The target is a NifU family protein from Spirochaetales.

Target sequence: MADNIEKSVIDAINAIRPALQNDGGDIEFINYDAESKNAHVKLVGACAGCPMSQLTLTNGVQRYIRETVDPEITVINDNQI

Starting nanobody, numbered sequentially along the chain: QVQLVESGGGLVQAGGSLRLSCAASGFIYSLSFIYWYRQAPGKEREWVAAINRAFDLTEYADSVKGRFTISRDNAKNTVYLQMNSLKPEDTAVYYCYVDNGGEYWGQGTQVTVSA

The two are predicted to dock like this:
Amino acid sequence: MADNIEKSVIDAINAIRPALQNDGGDIEFINYDAESKNAHVKLVGACAGCPMSQLTLTNGVQRYIRETVDPEITVINDNQI
Amino acid sequence: QVQLVESGGGLVQAGGSLRLSCAASGFIYSLSFIYWYRQAPGKEREWVAAINRAFDLTEYADSVKGRFTISRDNAKNTVYLQMNSLKPEDTAVYYCYVDNGGEYWGQGTQVTVSA
């Protein structure tokens, strides 16, 4: 059960990467915690440097994952602990 | 830095249609959503629809679902709102909005639906 959700999260993140790469950044999957439904990621490159941009991008990733995987998943940006 | 310019508003009879445009300039993240809001006289501004720039993710307020369609043309950096089956209750100033590391609003375009 949890392994299927984690794979779906990874697949969703891989689908997001081209959009971020086109903007000059990228995203790394870190961990999916099935108990909390937290998906941990790290924004890299041009996406990493600005707190307001990080919030905008983290929200975009979360809305995509909630639509495509599970509406209860929260995305945590590990750049900001 | 981001500028949004709405156009396409006007006067239309109930049951009619209008298409609004939101032309954006400046850099917008691919994962950002662009929104339509509206504000009727004497009321608070309310959300109408949203679209993601990178993906086919659209959302609609219940009051417009089935009648309005949001779309985009990324080559023109433009978002559209097709409004069909218009009602007098849809009369409002329609605003384009984006959260792109900060909040950016257009100046609005008036839509008036007569009975």

Every structure here is a prediction, and every verdict on binding is computed from those modelled interfaces rather than measured.

The first step, F55L in CDR2, ranks far worse than the starting design. The binder's Phe55 lies against target Ile16 and Tyr64, whereas the leucine variant cannot be placed reliably on the target. Leucine is still hydrophobic, so this patch probably needs the reach and flat face of the ring. Phe55 stays.

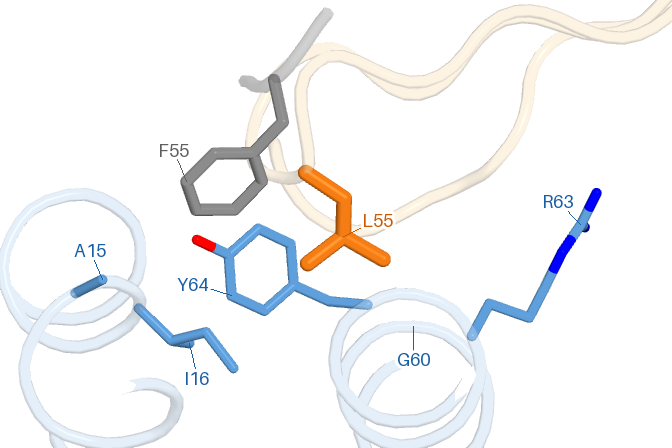
F55L is overlaid on the starting pose near target Ile16 and Tyr64, with the old side chain gray, the new one orange and target residues blue. Only one of the repeated predictions is pictured each time, with dashes for its possible hydrogen bonds; a bond that most other predictions lack is treated as absent in the text.

A50D, also in CDR2, is predicted to be helpful. Ala50 hardly reaches target Arg63, but aspartate forms a salt bridge with it, joining the binder's Glu59 at this helical arginine. The new charge pair is the likely source of the gain, although binder Tyr29 also picks up contact with target Asp23. This design becomes the parent for the next replacement.

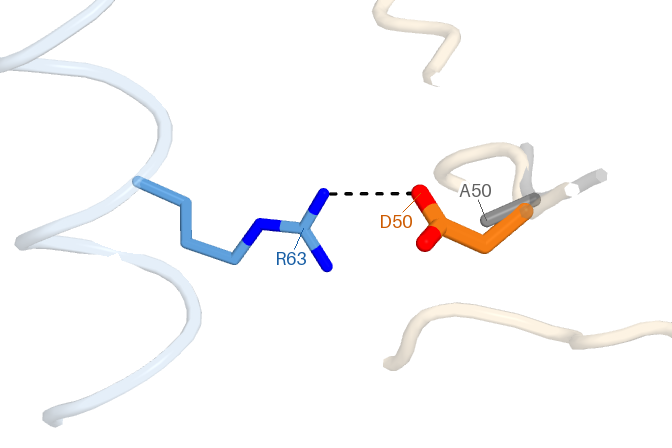
A50D is shown beside target Arg63.

In CDR1, Y29G ranks lower than the parent. Tyr29 rests against target Asp23, Ser53 and Leu57 and hydrogen bonds to the serine; glycine only grazes Asp23. Elsewhere, binder Leu31 gains target Val61, while target Glu67 loses binder Leu57 and ends up near the like-charged binder Glu59. The simplest reading is that the surface under the ring needs covering.

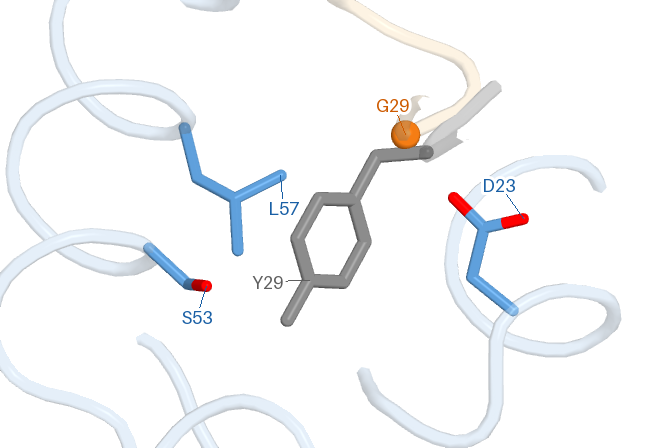
Y29G is shown with target Asp23, Ser53 and Leu57.

Y29E is expected to reduce affinity. Glutamate keeps the hydrogen bond to target Ser53 and still lies against that residue and target Leu57, but gives up Asp23. The hydrogen bond is apparently not enough, and a carboxylate may be poorly suited to a site bordered by a leucine and another acid. The parent keeps Tyr29.

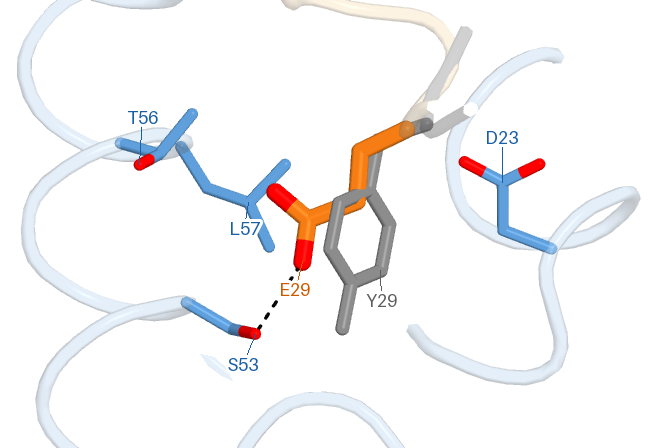
Y29E appears among target Asp23, Ser53, Thr56 and Leu57.

With A54Y in CDR2, the design is expected to be a stronger binder. Alanine only brushes target Ala19, while tyrosine lies across both Pro18 and Ala19, plausibly burying a nonpolar stretch of helix that a methyl group leaves exposed. In addition, binder Tyr29 now reaches target Cys47, and binder Leu31 reaches Ala19. Tyr54 is carried forward with Asp50.

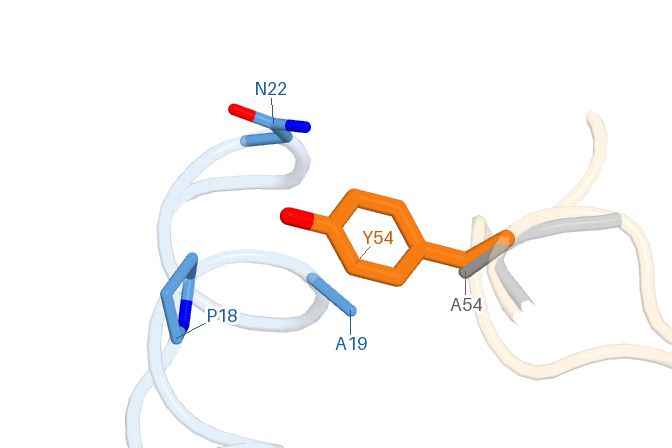
A54Y is shown next to target Pro18, Ala19 and Asn22.

L57I, further along CDR2, is predicted to be harmless. Isoleucine sits against target Tyr64 and Glu67 as the binder's leucine does, and the loss of Tyr29's contact with target Cys47 has no evident cost. An aliphatic side chain of this size seems to serve with either branching. Without a gain, the parent is unchanged.

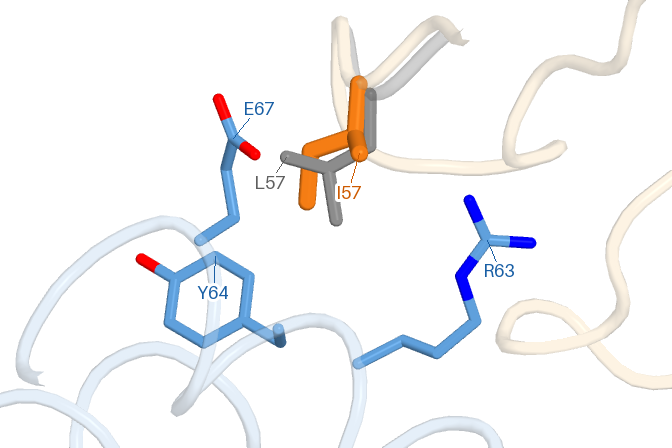
L57I is shown with target Arg63, Tyr64 and Glu67.

S30D in CDR1 ranks worse. Ser30 touches target Ala19 and hydrogen bonds to target Asp23 through both side chain and backbone. Aspartate keeps the Ala19 contact and the backbone bond, but swaps the hydroxyl's bond for a negative charge close to Asp23, so repulsion is the likely cause. Binder Leu31 and Tyr54 also lose target Gly60 and Pro18, respectively.

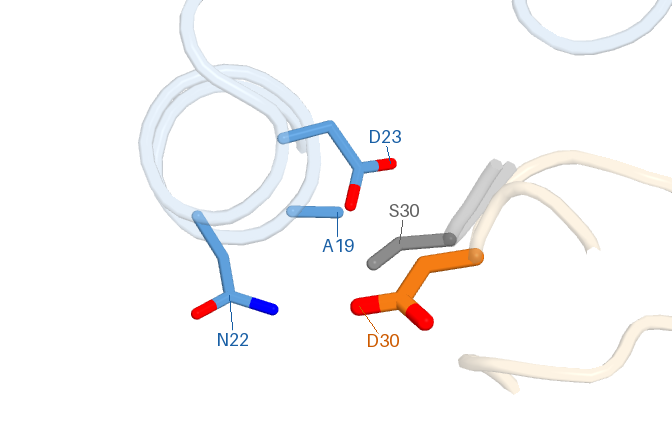
S30D appears beside target Ala19, Asn22 and Asp23.

The next step, L57F, is predicted to be harmful. Phenylalanine still meets target Tyr64 and Glu67, so the local contacts do not explain the drop. Over in CDR1, however, Tyr29 loses target Cys47 and Leu31 loses target Gly60, which suggests that the larger ring alters how the nanobody sits.

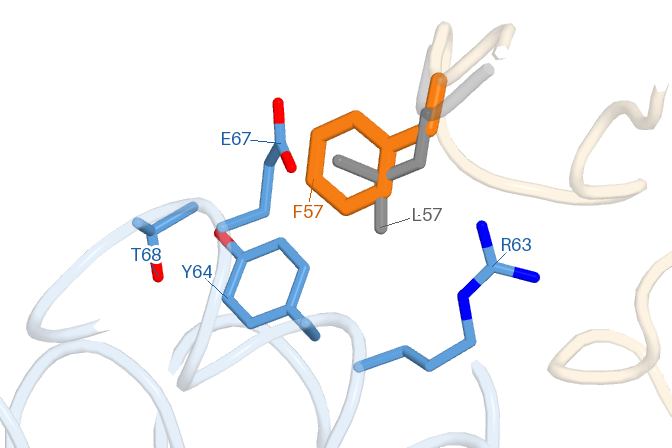
L57F is shown near target Arg63, Tyr64, Glu67 and Thr68.

L57Y ranks far lower than the parent. Tyrosine keeps target Glu67 but leaves Tyr64 for Arg63. The same CDR1 contacts disappear as with phenylalanine, and binder Tyr54 also parts from target Pro18. A bulky ring with a polar tip seems unable to fit against Tyr64 the way leucine does.

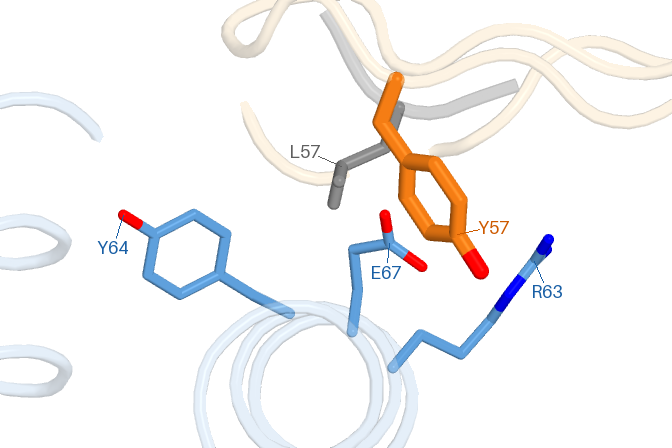
L57Y appears with target Arg63, Tyr64 and Glu67.

L57K is expected to give a much weaker binder. Lysine touches target Glu67 without forming a salt bridge, and the contact with Tyr64 is gone. Both of the severe replacements at this position abandon Tyr64, which points to compact hydrophobic contact with that ring as the main job here. The binder retains Leu57.

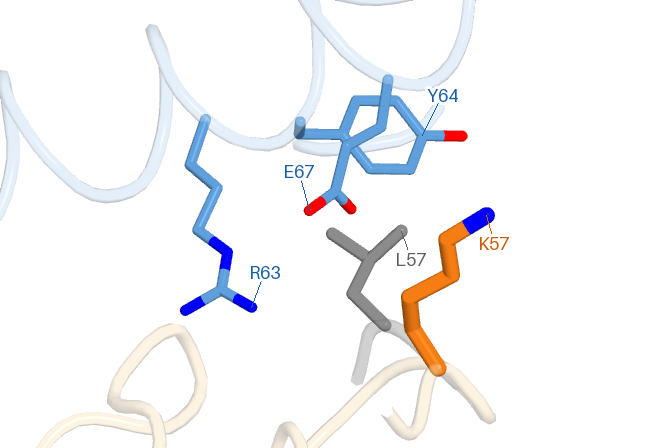
L57K is shown alongside target Arg63, Tyr64 and Glu67.

In CDR3, D99H leaves the ranking about where it is. Histidine preserves the hydrogen bond that Asp99 makes to target Thr56 and also leans against the threonine. The negative charge therefore looks dispensable, but the added contact brings no clear benefit, and Asp99 stays.

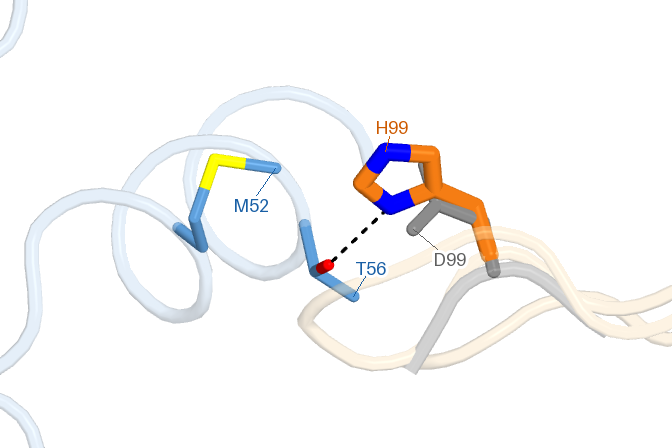
D99H is shown with target Met52 and Thr56.

S30N is expected to enhance affinity. Asparagine keeps the backbone hydrogen bond to target Asp23 and lies against both Ala19 and Asp23, while its side chain bonds to the backbone of Ala19 in place of serine's bond to the acid. Binder Leu31 trades target Ala19 for target Leu57 and Phe55 gains Ala19, while binder Tyr29 and Tyr54 let go of target Cys47 and Pro18. Asparagine is nearly the shape of aspartate, so their opposite outcomes argue for a neutral hydrogen bond donor here. Asn30 joins the parent.

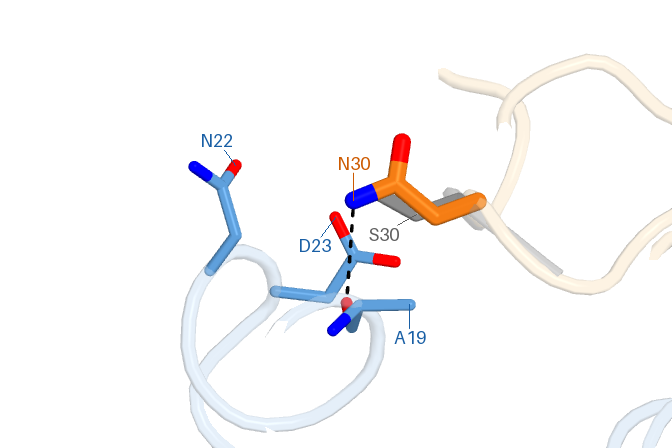
S30N is shown near target Ala19, Asn22 and Asp23.

Y54H ranks about level with this parent. Tyr54 now rests only on target Ala19, and histidine does the same. A smaller, more polar ring apparently covers that spot adequately, but the replacement is not adopted.

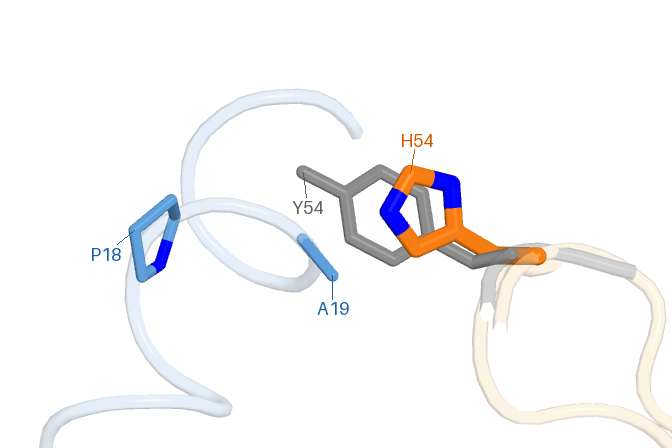
Y54H appears next to target Pro18 and Ala19.

Y29M is predicted to make little difference. Methionine gives up the hydrogen bond to target Ser53 and the contact with Asp23, yet lies along target Ser53, Thr56 and Leu57; binder Asp99 also settles against Thr56. Taken with glycine and glutamate, this suggests that position 29 needs uncharged bulk more than a hydrogen bond. Tyr29 remains.

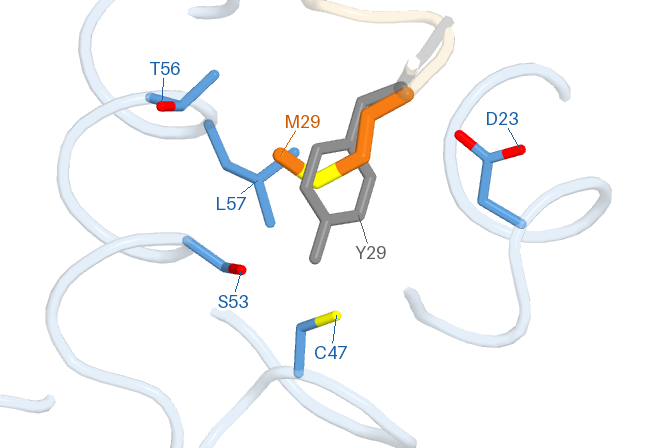
Y29M is shown among target Asp23, Cys47, Ser53, Thr56 and Leu57.

With G101V in CDR3, the design ranks worse. Valine keeps glycine's backbone hydrogen bond to target Thr56 and adds contact with Met52 and Ser53, but binder Asp99 loses its own bond to Thr56. A branched side chain may restrict the loop enough to outweigh the extra surface it covers.

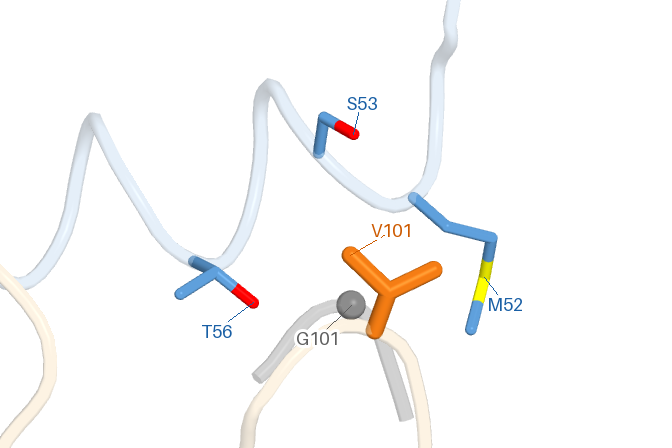
G101V is shown with target Met52, Ser53 and Thr56.

The charge reversal E59K in CDR2 is predicted to be harmless. Glu59's salt bridge to target Arg63 disappears, and lysine makes only glancing contact with Arg63 and Glu67. The lack of a penalty is surprising, though binder Asp50 may be a sufficient partner for the arginine. The parent keeps Glu59.

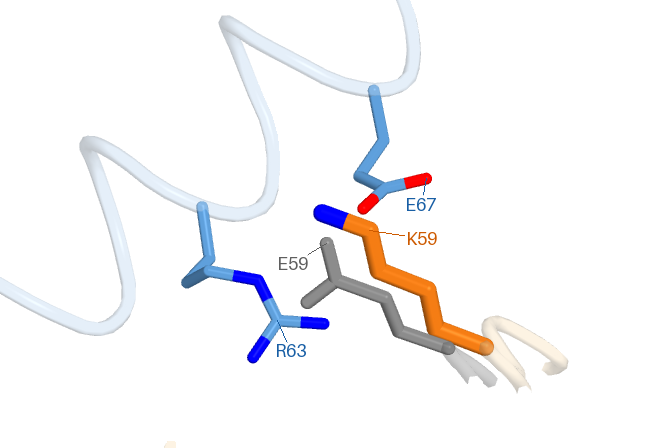
E59K appears with target Arg63 and Glu67.

N30Y is expected to reduce affinity sharply. Tyrosine spreads over target Ala19, Asn22 and Asp23, hydrogen bonds to Asn22 and keeps the backbone bond to Asp23, but lacks asparagine's bond to the Ala19 backbone. Serine lacks that bond too, so the contacts alone do not account for so large a fall. The ring may simply be too big this close to the helix.

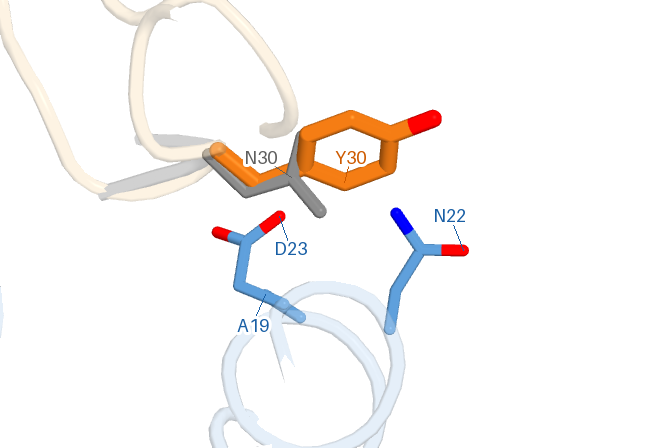
N30Y is shown beside target Ala19, Asn22 and Asp23.

D99Y ranks lower than the parent. Tyrosine lies against target Leu55 and Thr56 but makes no hydrogen bond to the threonine. Aspartate and histidine both make that bond and rank alike, so it probably matters more here than added nonpolar contact.

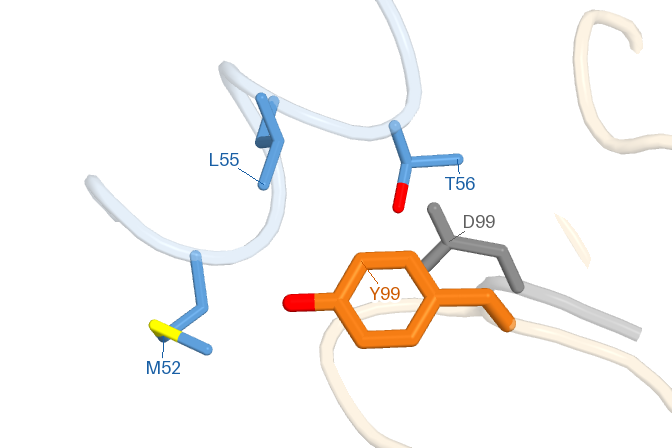
D99Y is shown near target Met52, Leu55 and Thr56.

The best design overall carries S30N/A50D/A54Y and ranks far better than the starting nanobody, with a confidently predicted interface.

Final sequence: QVQLVESGGGLVQAGGSLRLSCAASGFIYNLSFIYWYRQAPGKEREWVADINRYFDLTEYADSVKGRFTISRDNAKNTVYLQMNSLKPEDTAVYYCYVDNGGEYWGQGTQVTVSA

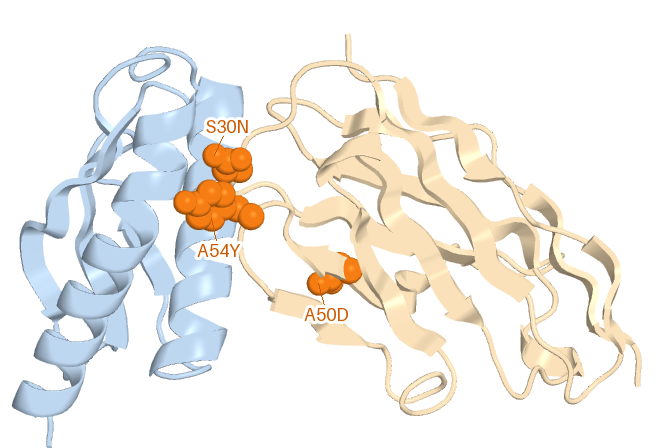
The whole final complex is shown with the target pale blue, the binder pale orange and the S30N/A50D/A54Y side chains as orange spheres.

Against this target, the predictions favor closely fitted hydrophobic side chains in CDR2: phenylalanine at 55 against target Ile16 and Tyr64, leucine or isoleucine at 57 against Tyr64, and a ring such as tyrosine or histidine at 54 over Ala19. They also favor aspartate at 50 to pair with target Arg63, and with it present the acid at 59 appears optional. In CDR1, they prefer a large uncharged residue at 29 over target Ser53 and Leu57, and a small neutral donor at 30, with asparagine the best of those tried. In CDR3, they favor a residue at 99 that hydrogen bonds to target Thr56, with glycine at 101. Binder Phe27, Leu31 and Phe33 also line the modelled interface, but their tolerance for change is untested.

The changes predicted to cost affinity are shrinking the binder's Phe55 or stripping the side chain from 29, placing an acid at 29 or 30 near target Asp23, putting an aromatic ring at 30 or 57 or a lysine at 57, and adding bulk in CDR3 at the expense of the hydrogen bond from position 99 to target Thr56.